Cysteine dioxygenase and an 80-residue minibinder: reading an interface one variant at a time

Our target is cysteine dioxygenase from a Desulfobacterales bacterium, an enzyme that oxidizes cysteine: MIIRKPRTYMGHPNQEHIRIFLRELFSIPDPEKIAQKTVSFLSDHPVPLSDFPPFAPLYSRTILYRAENHYEAMAARWSKDAISVIHGHPMFAFYYLLEGELSVECFEKSGNKAVRTDTRIYKPGQYFSMLGIPDTFDNGIHRVSAKKESLSIHIYSDDAMKGQIFTI
Our starting binder, a small helical protein: MELTLLERARLIAKAYGIKPSPFKFSNKKKSPRELLEATKEFVGVKNTKELIEKLENGDIFAEQAEGIVYILIAALEEEQ

Modelled complex:
Amino acid sequence: MIIRKPRTYMGHPNQEHIRIFLRELFSIPDPEKIAQKTVSFLSDHPVPLSDFPPFAPLYSRTILYRAENHYEAMAARWSKDAISVIHGHPMFAFYYLLEGELSVECFEKSGNKAVRTDTRIYKPGQYFSMLGIPDTFDNGIHRVSAKKESLSIHIYSDDAMKGQIFTI
Amino acid sequence: MELTLLERARLIAKAYGIKPSPFKFSNKKKSPRELLEATKEFVGVKNTKELIEKLENGDIFAEQAEGIVYILIAALEEEQ
């Protein structure tokens, strides 16, 4: 039986510009400066939501760049009312809202459970950045929901899919 | 020997390099089966077998396929 690899959604010139920026940014990553540099770049080189494929039930996930040192960046295109699982992150996490509106529930770990501590609304141009504990994947525990169709850019110090999953 | 739909979905996940999926959805408003129905409507297929065939043929963009495979496997596991 033959299973063919999926094709990649067509690249756009805007995606190439951000990939070049990310390759340089991740060559010598500085967590204290990643957020500042990325916010400045995206202000000058916005990427439209239409550059990324929709996925109506949830969200699509486009890897923009993944470095050998494990730093990665991705774009998430959220459908209205899409919601993520409650999850943690590697040591460094950053996300920036380019379009739409996201509601982010923040949690603290309590054993194997997560306890909600805050809820924040993000509008275009707003961002989050945190530096947690190296070699852990339970930093910055949150659940993201899209209040309307949205596009966000995310940067992590390791594979986001290693994030620990929580229940309430 | 003929594979089940669930076995085919798991082979797709492996072939795509999709890591172990957290099948636990936090969205209490929609079950995996409801998400699968919405997915079939979105993709434009009549049934789950056709969705699997599109995935096997590489006819769905990689950026969408990860979420689709998670939903597909979660829904098929509920059937068993």

Look at the target's site first. Its N-terminal stretch, M1 to Y9, mixes greasy residues (I3, P6) with basic ones (K5, R7). Beside it runs a proline-rich loop, P53 to L58, with F55 in the middle. The strand Y59 to T62 brings in R61, a loop around D81 and I83 forms another edge, and M161 sits on a nearby helix. So the surface is mostly hydrophobic, with a few charges that a partner could answer.

Everything here, shapes and verdicts alike, comes from computed models of the complex and how favorable their interfaces look; nothing has been measured. Each variant is compared with the incumbent, the best design so far.

1. The first variant carries G58->K, E63->A and E66->P. In the incumbent, loop residue G58 only grazes target residues R4 to R7. On helix 4, E63 lies against Y9, P53 and R61 and hydrogen-bonds to the backbone of Y9, while E66 forms a salt bridge with R61. The binder bearing these three substitutions is predicted to engage the target far less tightly than the incumbent does, so the incumbent stays. The model finds no settled placement, so there are no new contacts to read. Losing two acidic side chains near R61 probably hurts, though the three changes can't be separated.

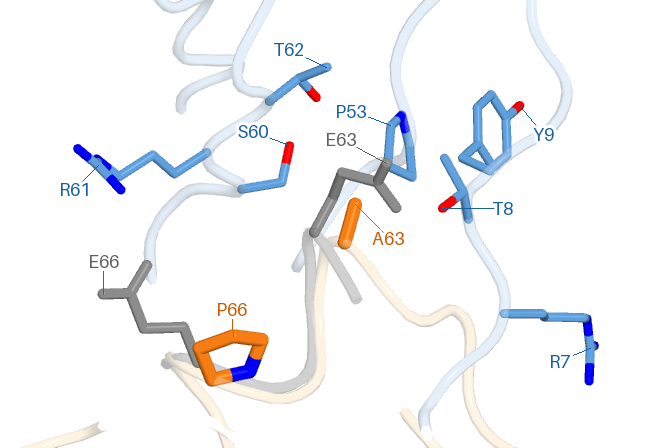
E63->A and E66->P on the binder, laid onto the earlier pose, near target residues R7, T8, Y9, P53, S60, R61 and T62; old side chains are gray, new ones orange and the target's blue. Dashes in these pictures mark polar contacts in a single prediction; the text follows the consensus of the predictions, so the two can differ.

2. Next come Y16->I, S26->K and F61->P. Y16, on helix 1, rests on the target's P6. S26, in a loop, hydrogen-bonds to the backbone of I86, and F61, in another loop, covers R7, T8 and Y9. One would expect this variant, compared with the incumbent, to bind the target much more weakly, and it is set aside. Again no reliable pose emerges. Proline is much smaller than phenylalanine and likely covers less of that patch, but the other two substitutions may share the blame.

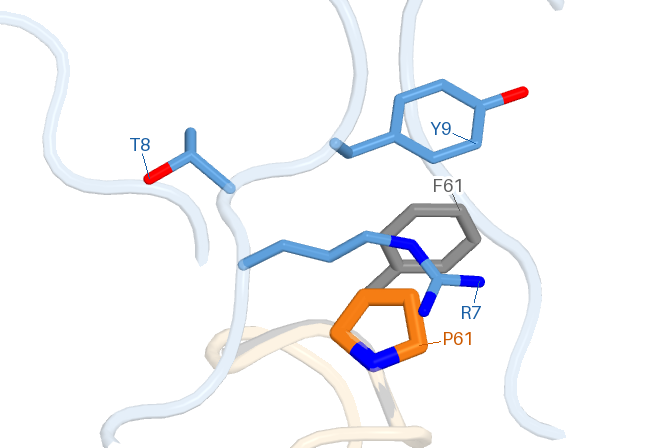
F61->P, laid onto the earlier pose, beside the target's R7, T8 and Y9.

3. This variant changes two loop lysines: K19->R and K24->Y. K19 has no lasting contact with the target, and K24 only brushes V85. If the binder takes on both, its engagement with the target will likely be enhanced, and this variant becomes the incumbent. R19 now grazes M161, while Y24 lies against V85 and pairs with it backbone to backbone. The tyrosine's larger, aromatic surface plausibly suits a greasy valine better than lysine does, though the pair was tested together.

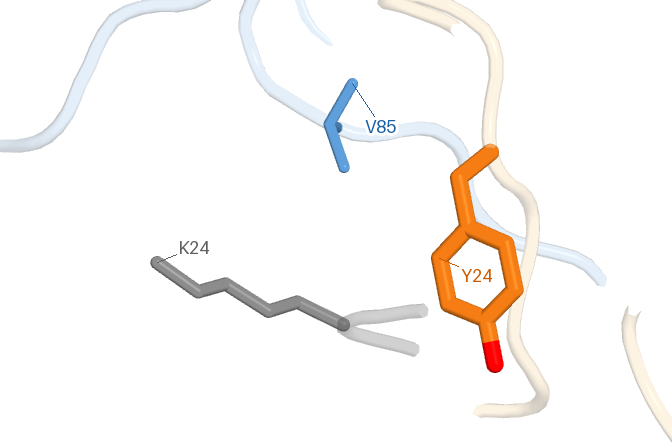
K24->Y in the new pose, with the old binder laid over it, beside the target's V85.

4. Now F25->N, S26->Q and F42->Y. Loop residue F25 fills a hydrophobic area made by L58, Y59, W78 and S84. S26 now pairs with I83 through the backbone, and F42, on helix 2, covers P54 to P57. The binder bearing these substitutions is predicted to engage the target less tightly than the incumbent does, and the incumbent stays. N25 holds nothing steadily, and Q26 trades the I83 pairing for contact with V85. Y42 keeps most of its surface, and the neighbors N27 and K28 lose their hold on D81. A short polar side chain is probably a poor replacement for F25.

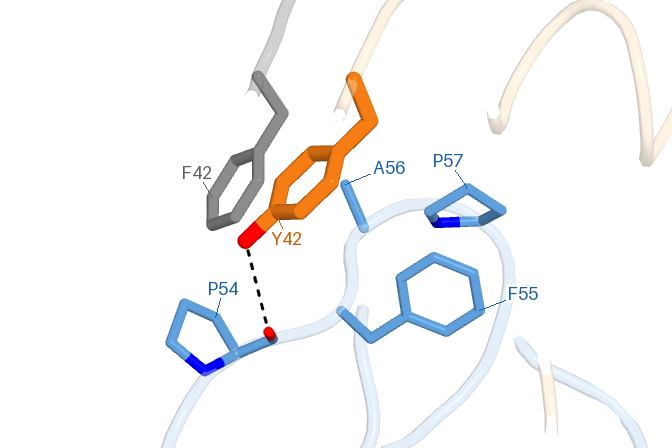
F42->Y against the target's P54, F55, A56 and P57.

5. Staying in that loop, we try Y24->K and F25->P. Y24 covers V85 and pairs with its backbone; F25 sits on L58, Y59, W78 and S84. One would expect this variant, compared with the incumbent, to bind the target more weakly, so nothing is carried forward. K24 merely brushes V85, and P25 keeps only L58. A new salt bridge from the binder's D59 to the target's R7 doesn't make up for it. The likely reason is lost hydrophobic cover, from one position or both.

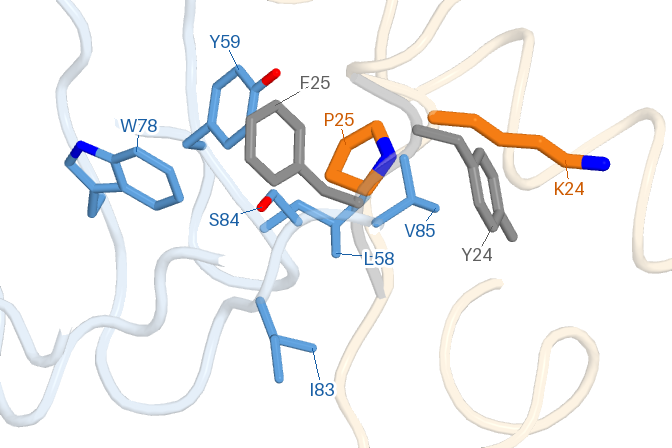
Y24->K and F25->P near the target's L58, Y59, W78, I83, S84 and V85.

6. Here we have P22->H and E63->A. P22, in a loop, rests on M161 and G163. E63 touches T8, Y9, P53, R61 and T62, and hydrogen-bonds to the backbone of Y9. If the binder takes on both, its engagement with the target will likely be badly impaired, and the incumbent holds. The model settles on no pose. Alanine has neither the charge nor the reach of glutamate, which may matter beside R61, but P22->H could contribute just as well.

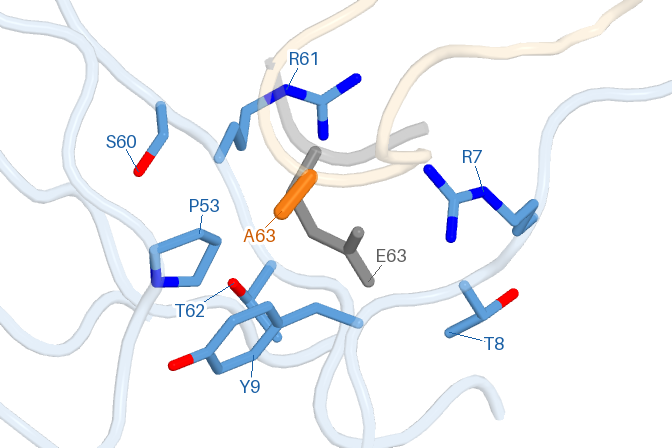
E63->A, laid onto the earlier pose, near the target's R7, T8, Y9, P53, S60, R61 and T62.

7. Two loop neighbors change together: I60->F and F61->L. I60 just grazes P6 and R7, and F61 covers R7, T8 and Y9. The binder bearing both is predicted to engage the target less tightly than the incumbent does, so it is dropped. Yet F60 gains a backbone hydrogen bond with R7, and L61 shifts onto Y9 and P53. Farther off, F25 loses W78. The local contacts don't really explain the decline.

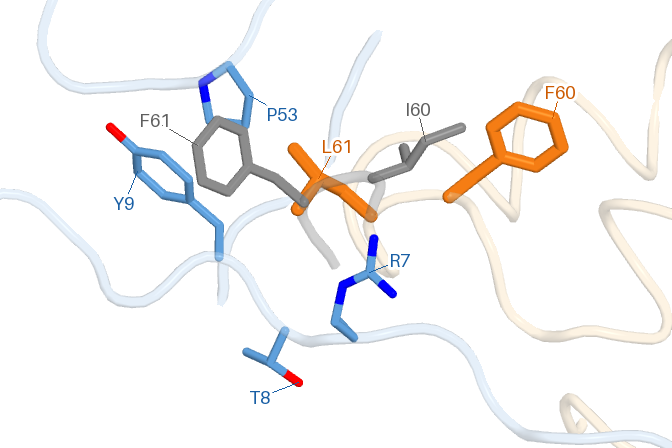
I60->F and F61->L beside the target's R7, T8, Y9 and P53.

8. Next are S26->T and A62->K. S26 pairs with I83 backbone to backbone. A62, on helix 4, touches P6 and pairs with R7's backbone. One would expect this variant, compared with the incumbent, to bind the target more tightly, and it becomes the incumbent. T26 keeps its pairing, and K62 keeps both of its contacts while adding T8. Lysine's longer chain may simply cover more surface, but the gain belongs to the pair.

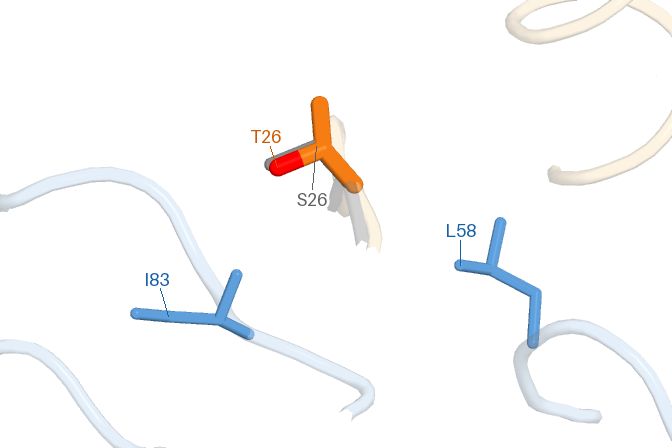
S26->T near the target's L58 and I83.

9. Two more loop substitutions: S21->F and K28->Y. S21 sits against M161. K28 lies on D81 and I83 and pairs with D81's backbone. If the binder takes on both, its engagement with the target will likely be impaired, and the incumbent stays. F21 finds no steady partner, Y28 keeps only I83, and neighboring P22 lets go of H87, M161 and G163. Tyrosine lacks the positive charge that suits a site beside acidic D81, which may be part of the story.

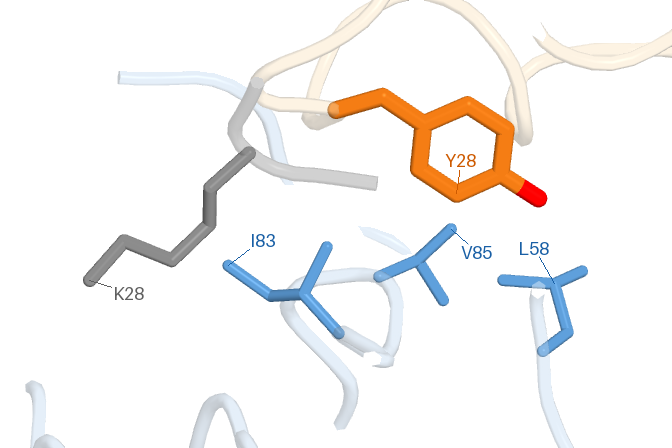
K28->Y in the new pose, with the old binder laid over it, near the target's L58, I83 and V85.

10. This variant combines Y16->F, Y24->E and F61->L. Y16 rests on P6, Y24 on V85, and F61 on R7, T8 and Y9. The binder bearing all three is predicted to engage the target more tightly than the incumbent does, and it takes over as the incumbent. F16 now reaches I3 as well as P6, E24 scarcely meets V85, and L61 moves to Y9 and P53. Losing tyrosine's hydroxyl plausibly suits greasy I3 and P6, but no single substitution can claim the gain.

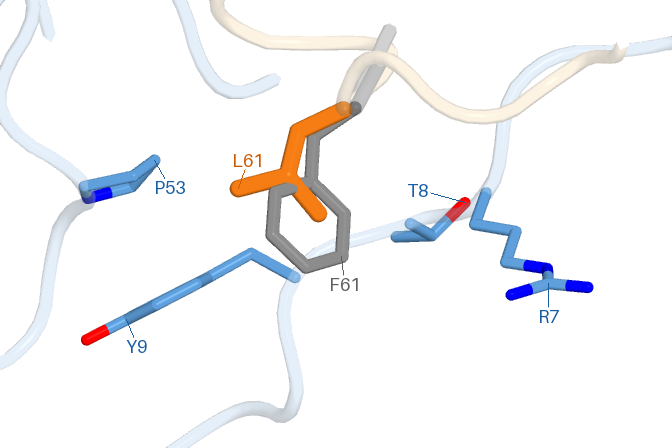
F61->L beside the target's R7, T8, Y9 and P53.

11. Now K29->A, F42->L and K62->E. K29, in a loop, lies against D81. F42 covers P54 to P57, and K62 touches P6 and pairs with R7's backbone. One would expect this variant, compared with the incumbent, to bind the target much more weakly, so it goes no further. A29 touches nothing steadily, and L42 keeps only F55. E62 retains the R7 pairing and gains a hydrogen bond to T8. Leucine's smaller surface probably leaves the proline-rich loop less covered, though all three changes are in play.

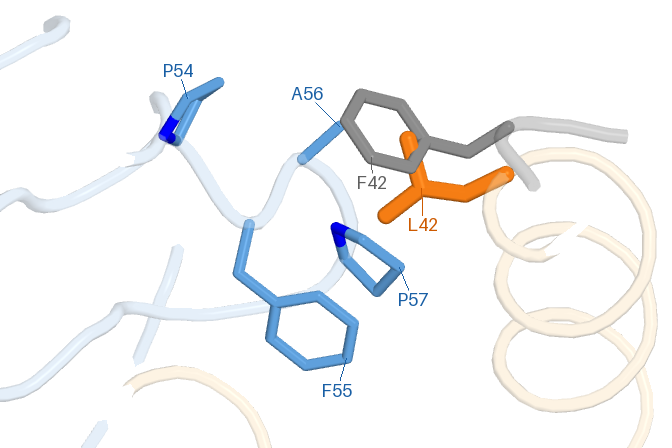
F42->L against the target's P54, F55, A56 and P57.

12. Here the substitutions are F23->V and I71->L. F23, in a loop, covers R61, M74, A160 and M161, and its backbone hydrogen-bonds to Y59. I71, near the end of helix 4, touches F55 and L58. If the binder takes on both, its engagement with the target will likely be greatly impaired; the incumbent stays. V23 hardly meets V85, and L71 loses its contacts altogether. Valine is much smaller than phenylalanine, a likely cause, but I71->L isn't cleared.

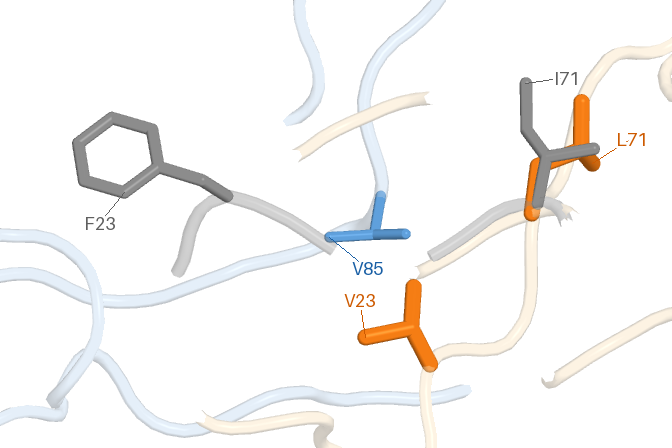
F23->V and I71->L in the new pose, with the old binder laid over it, near the target's V85.

13. Helix 1 gets R8->W and I12->Y. R8 has no steady contact, and I12 only grazes I3. The binder bearing both is predicted to engage the target far less tightly than the incumbent does, and we leave it behind. On paper W8 gains M1 and Y12 gains I3, while A15 gives up I3 and F23 gives up M74. Those exchanges don't account for so large a drop.

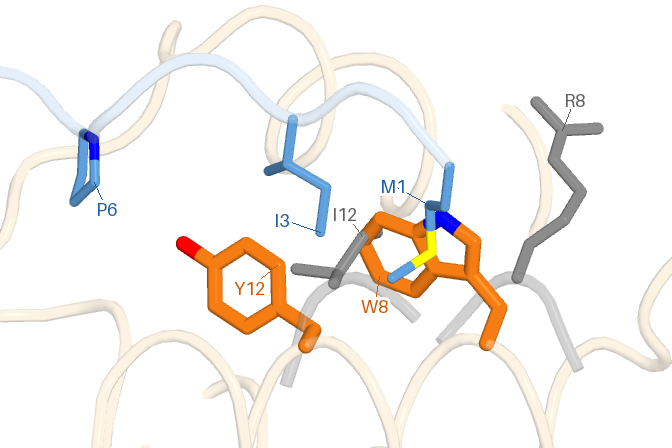
R8->W and I12->Y near the target's M1, I3 and P6.

14. R8 changes again, this time R8->M, along with T26->M. R8 is still idle, and T26 pairs with I83 through the backbone. One would expect this variant, compared with the incumbent, to bind the target much more weakly, so the incumbent remains. M8 reaches M1, and M26 touches L58 but gives up the I83 pairing. S21 and P22 also lose M161. The broken pairing may matter, though R8->M is present too.

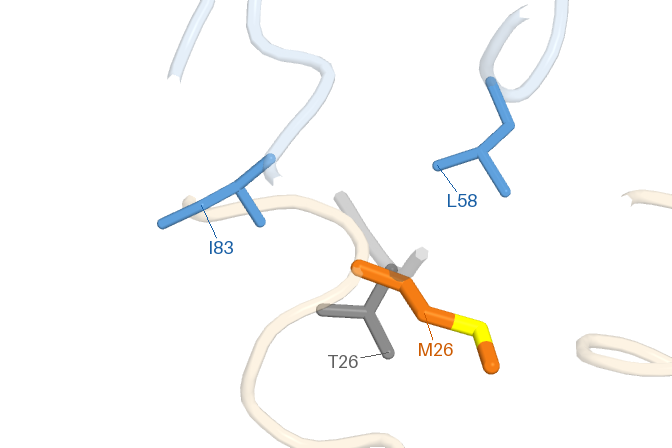
T26->M near the target's L58 and I83.

15. We return to position 26 with T26->I, joined by I68->P. T26 holds its I83 pairing, and I68, on helix 4, sits on F55. If the binder takes on both, its engagement with the target will likely be severely impaired, and neither is kept. I26 only skims I83, S84 and R143, while P68 still touches F55. Proline commonly disrupts helices, so it may cost more than its contacts show, but the lost pairing is an equally open explanation.

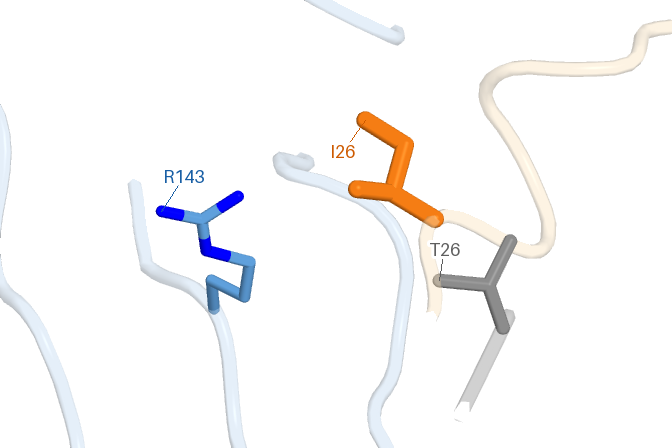
T26->I in the new pose, with the old binder laid over it, near the target's R143.

16. Next, F25->I and Y70->F. F25 covers L58, Y59, W78, I83 and S84; Y70, on helix 4, barely meets Y59 and M161. The binder bearing both is predicted to engage the target less tightly than the incumbent does, so the incumbent stays. I25 keeps much of the area and adds A82, but loses L58, and F70 has no steady contact. Isoleucine is greasy but not aromatic, which may suit Y59 and W78 less well.

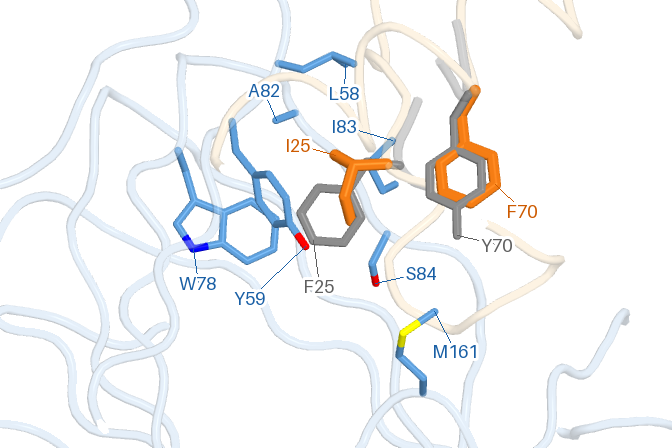
F25->I and Y70->F near the target's L58, Y59, W78, A82, I83, S84 and M161.

17. Back on helix 1, we try A15->N and F16->L. A15 touches I3, and F16 touches I3 and P6. One would expect this variant, compared with the incumbent, to bind the target about as tightly; with no clear gain, the incumbent stays. N15 still meets I3, and L16 keeps P6 but not I3. Leucine is also hydrophobic, which may be enough here.

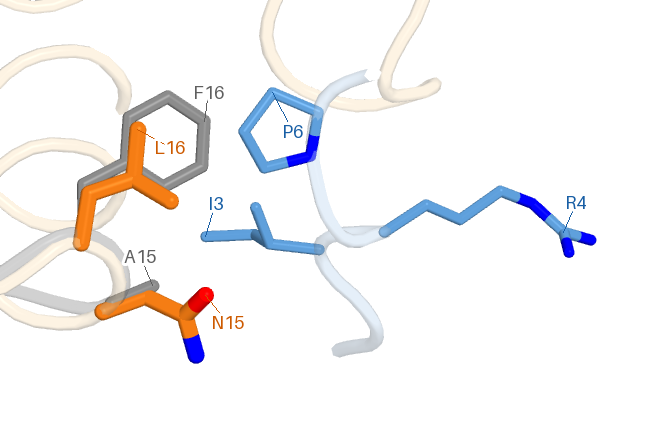
A15->N and F16->L near the target's I3, R4 and P6.

18. The last variant has N27->K, L35->F and K62->Y. N27, in a loop, hydrogen-bonds to K80's backbone and touches D81. L35, on helix 2, rests on P57, and K62 holds P6 and R7's backbone. If the binder takes on all three, its engagement with the target will likely be strongly impaired, and the incumbent stands. K27 swings to I83, E105 and S145, with a salt bridge to E105. F35 and Y62 keep their contacts, but P22 loses H87 and M161. The new salt bridge evidently doesn't compensate in the model, and the contacts don't show why.

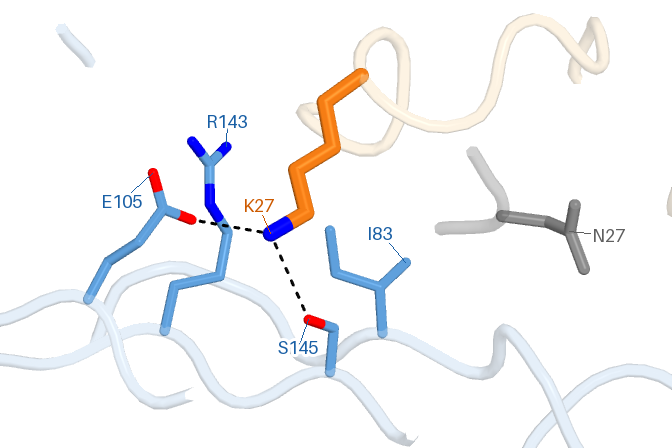
N27->K in the new pose, with the old binder laid over it, near the target's I83, E105, R143 and S145.

The overall best is therefore the variant from paragraph 10, which also carries the substitutions kept in paragraphs 3 and 8. It is predicted to bind far better than the starting design: MELTLLERARLIAKAFGIRPSPFEFTNKKKSPRELLEATKEFVGVKNTKELIEKLENGDILKEQAEGIVYILIAALEEEQ

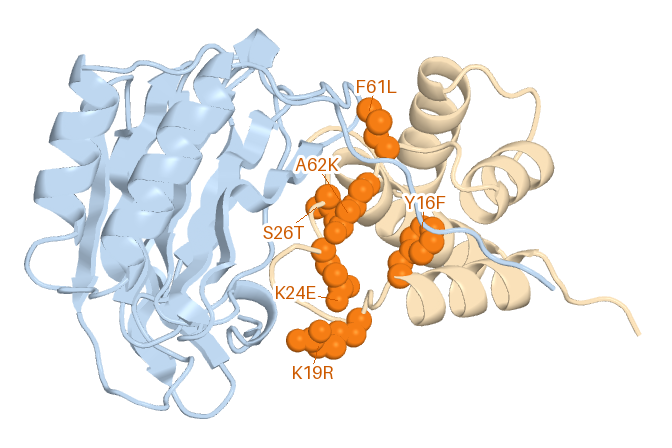
The whole final complex, target pale blue and binder pale orange, with side chains that differ from the start as orange spheres.

So what does this target want from a binder? The predictions favor broad hydrophobic cover, pinned by a few well-placed polar contacts. Keep phenylalanine at 25, over L58, Y59 and W78, and at 42, over P54 to P57: every replacement tried there sits in a weaker variant, though always in company. F23 looks similar, on the evidence of one paired test. Position 16 wants something greasy against P6, and phenylalanine or leucine seems to serve.

On helix 4, keep the acids E63 and E66 facing R61; variants that lose them fare far worse, again never alone. At 62, lysine appears in a gain, while glutamate and tyrosine appear only in losses. At 26, a small hydroxyl residue, serine or threonine, keeps the backbone pairing with I83, whereas larger side chains come with weaker predictions. Around D81, N27, K28 and K29 are best left alone.

Some positions stay open. Leucine at 61 appears in both a gain and a loss, and position 24 accepts tyrosine or glutamate, so neither deserves a firm rule. Avoid proline within helix 4, and be wary of changes that pull S21 and P22 away from M161, a loss seen in several weaker variants. Above all, a new contact is no guarantee: several variants gain one and are still predicted to bind less well.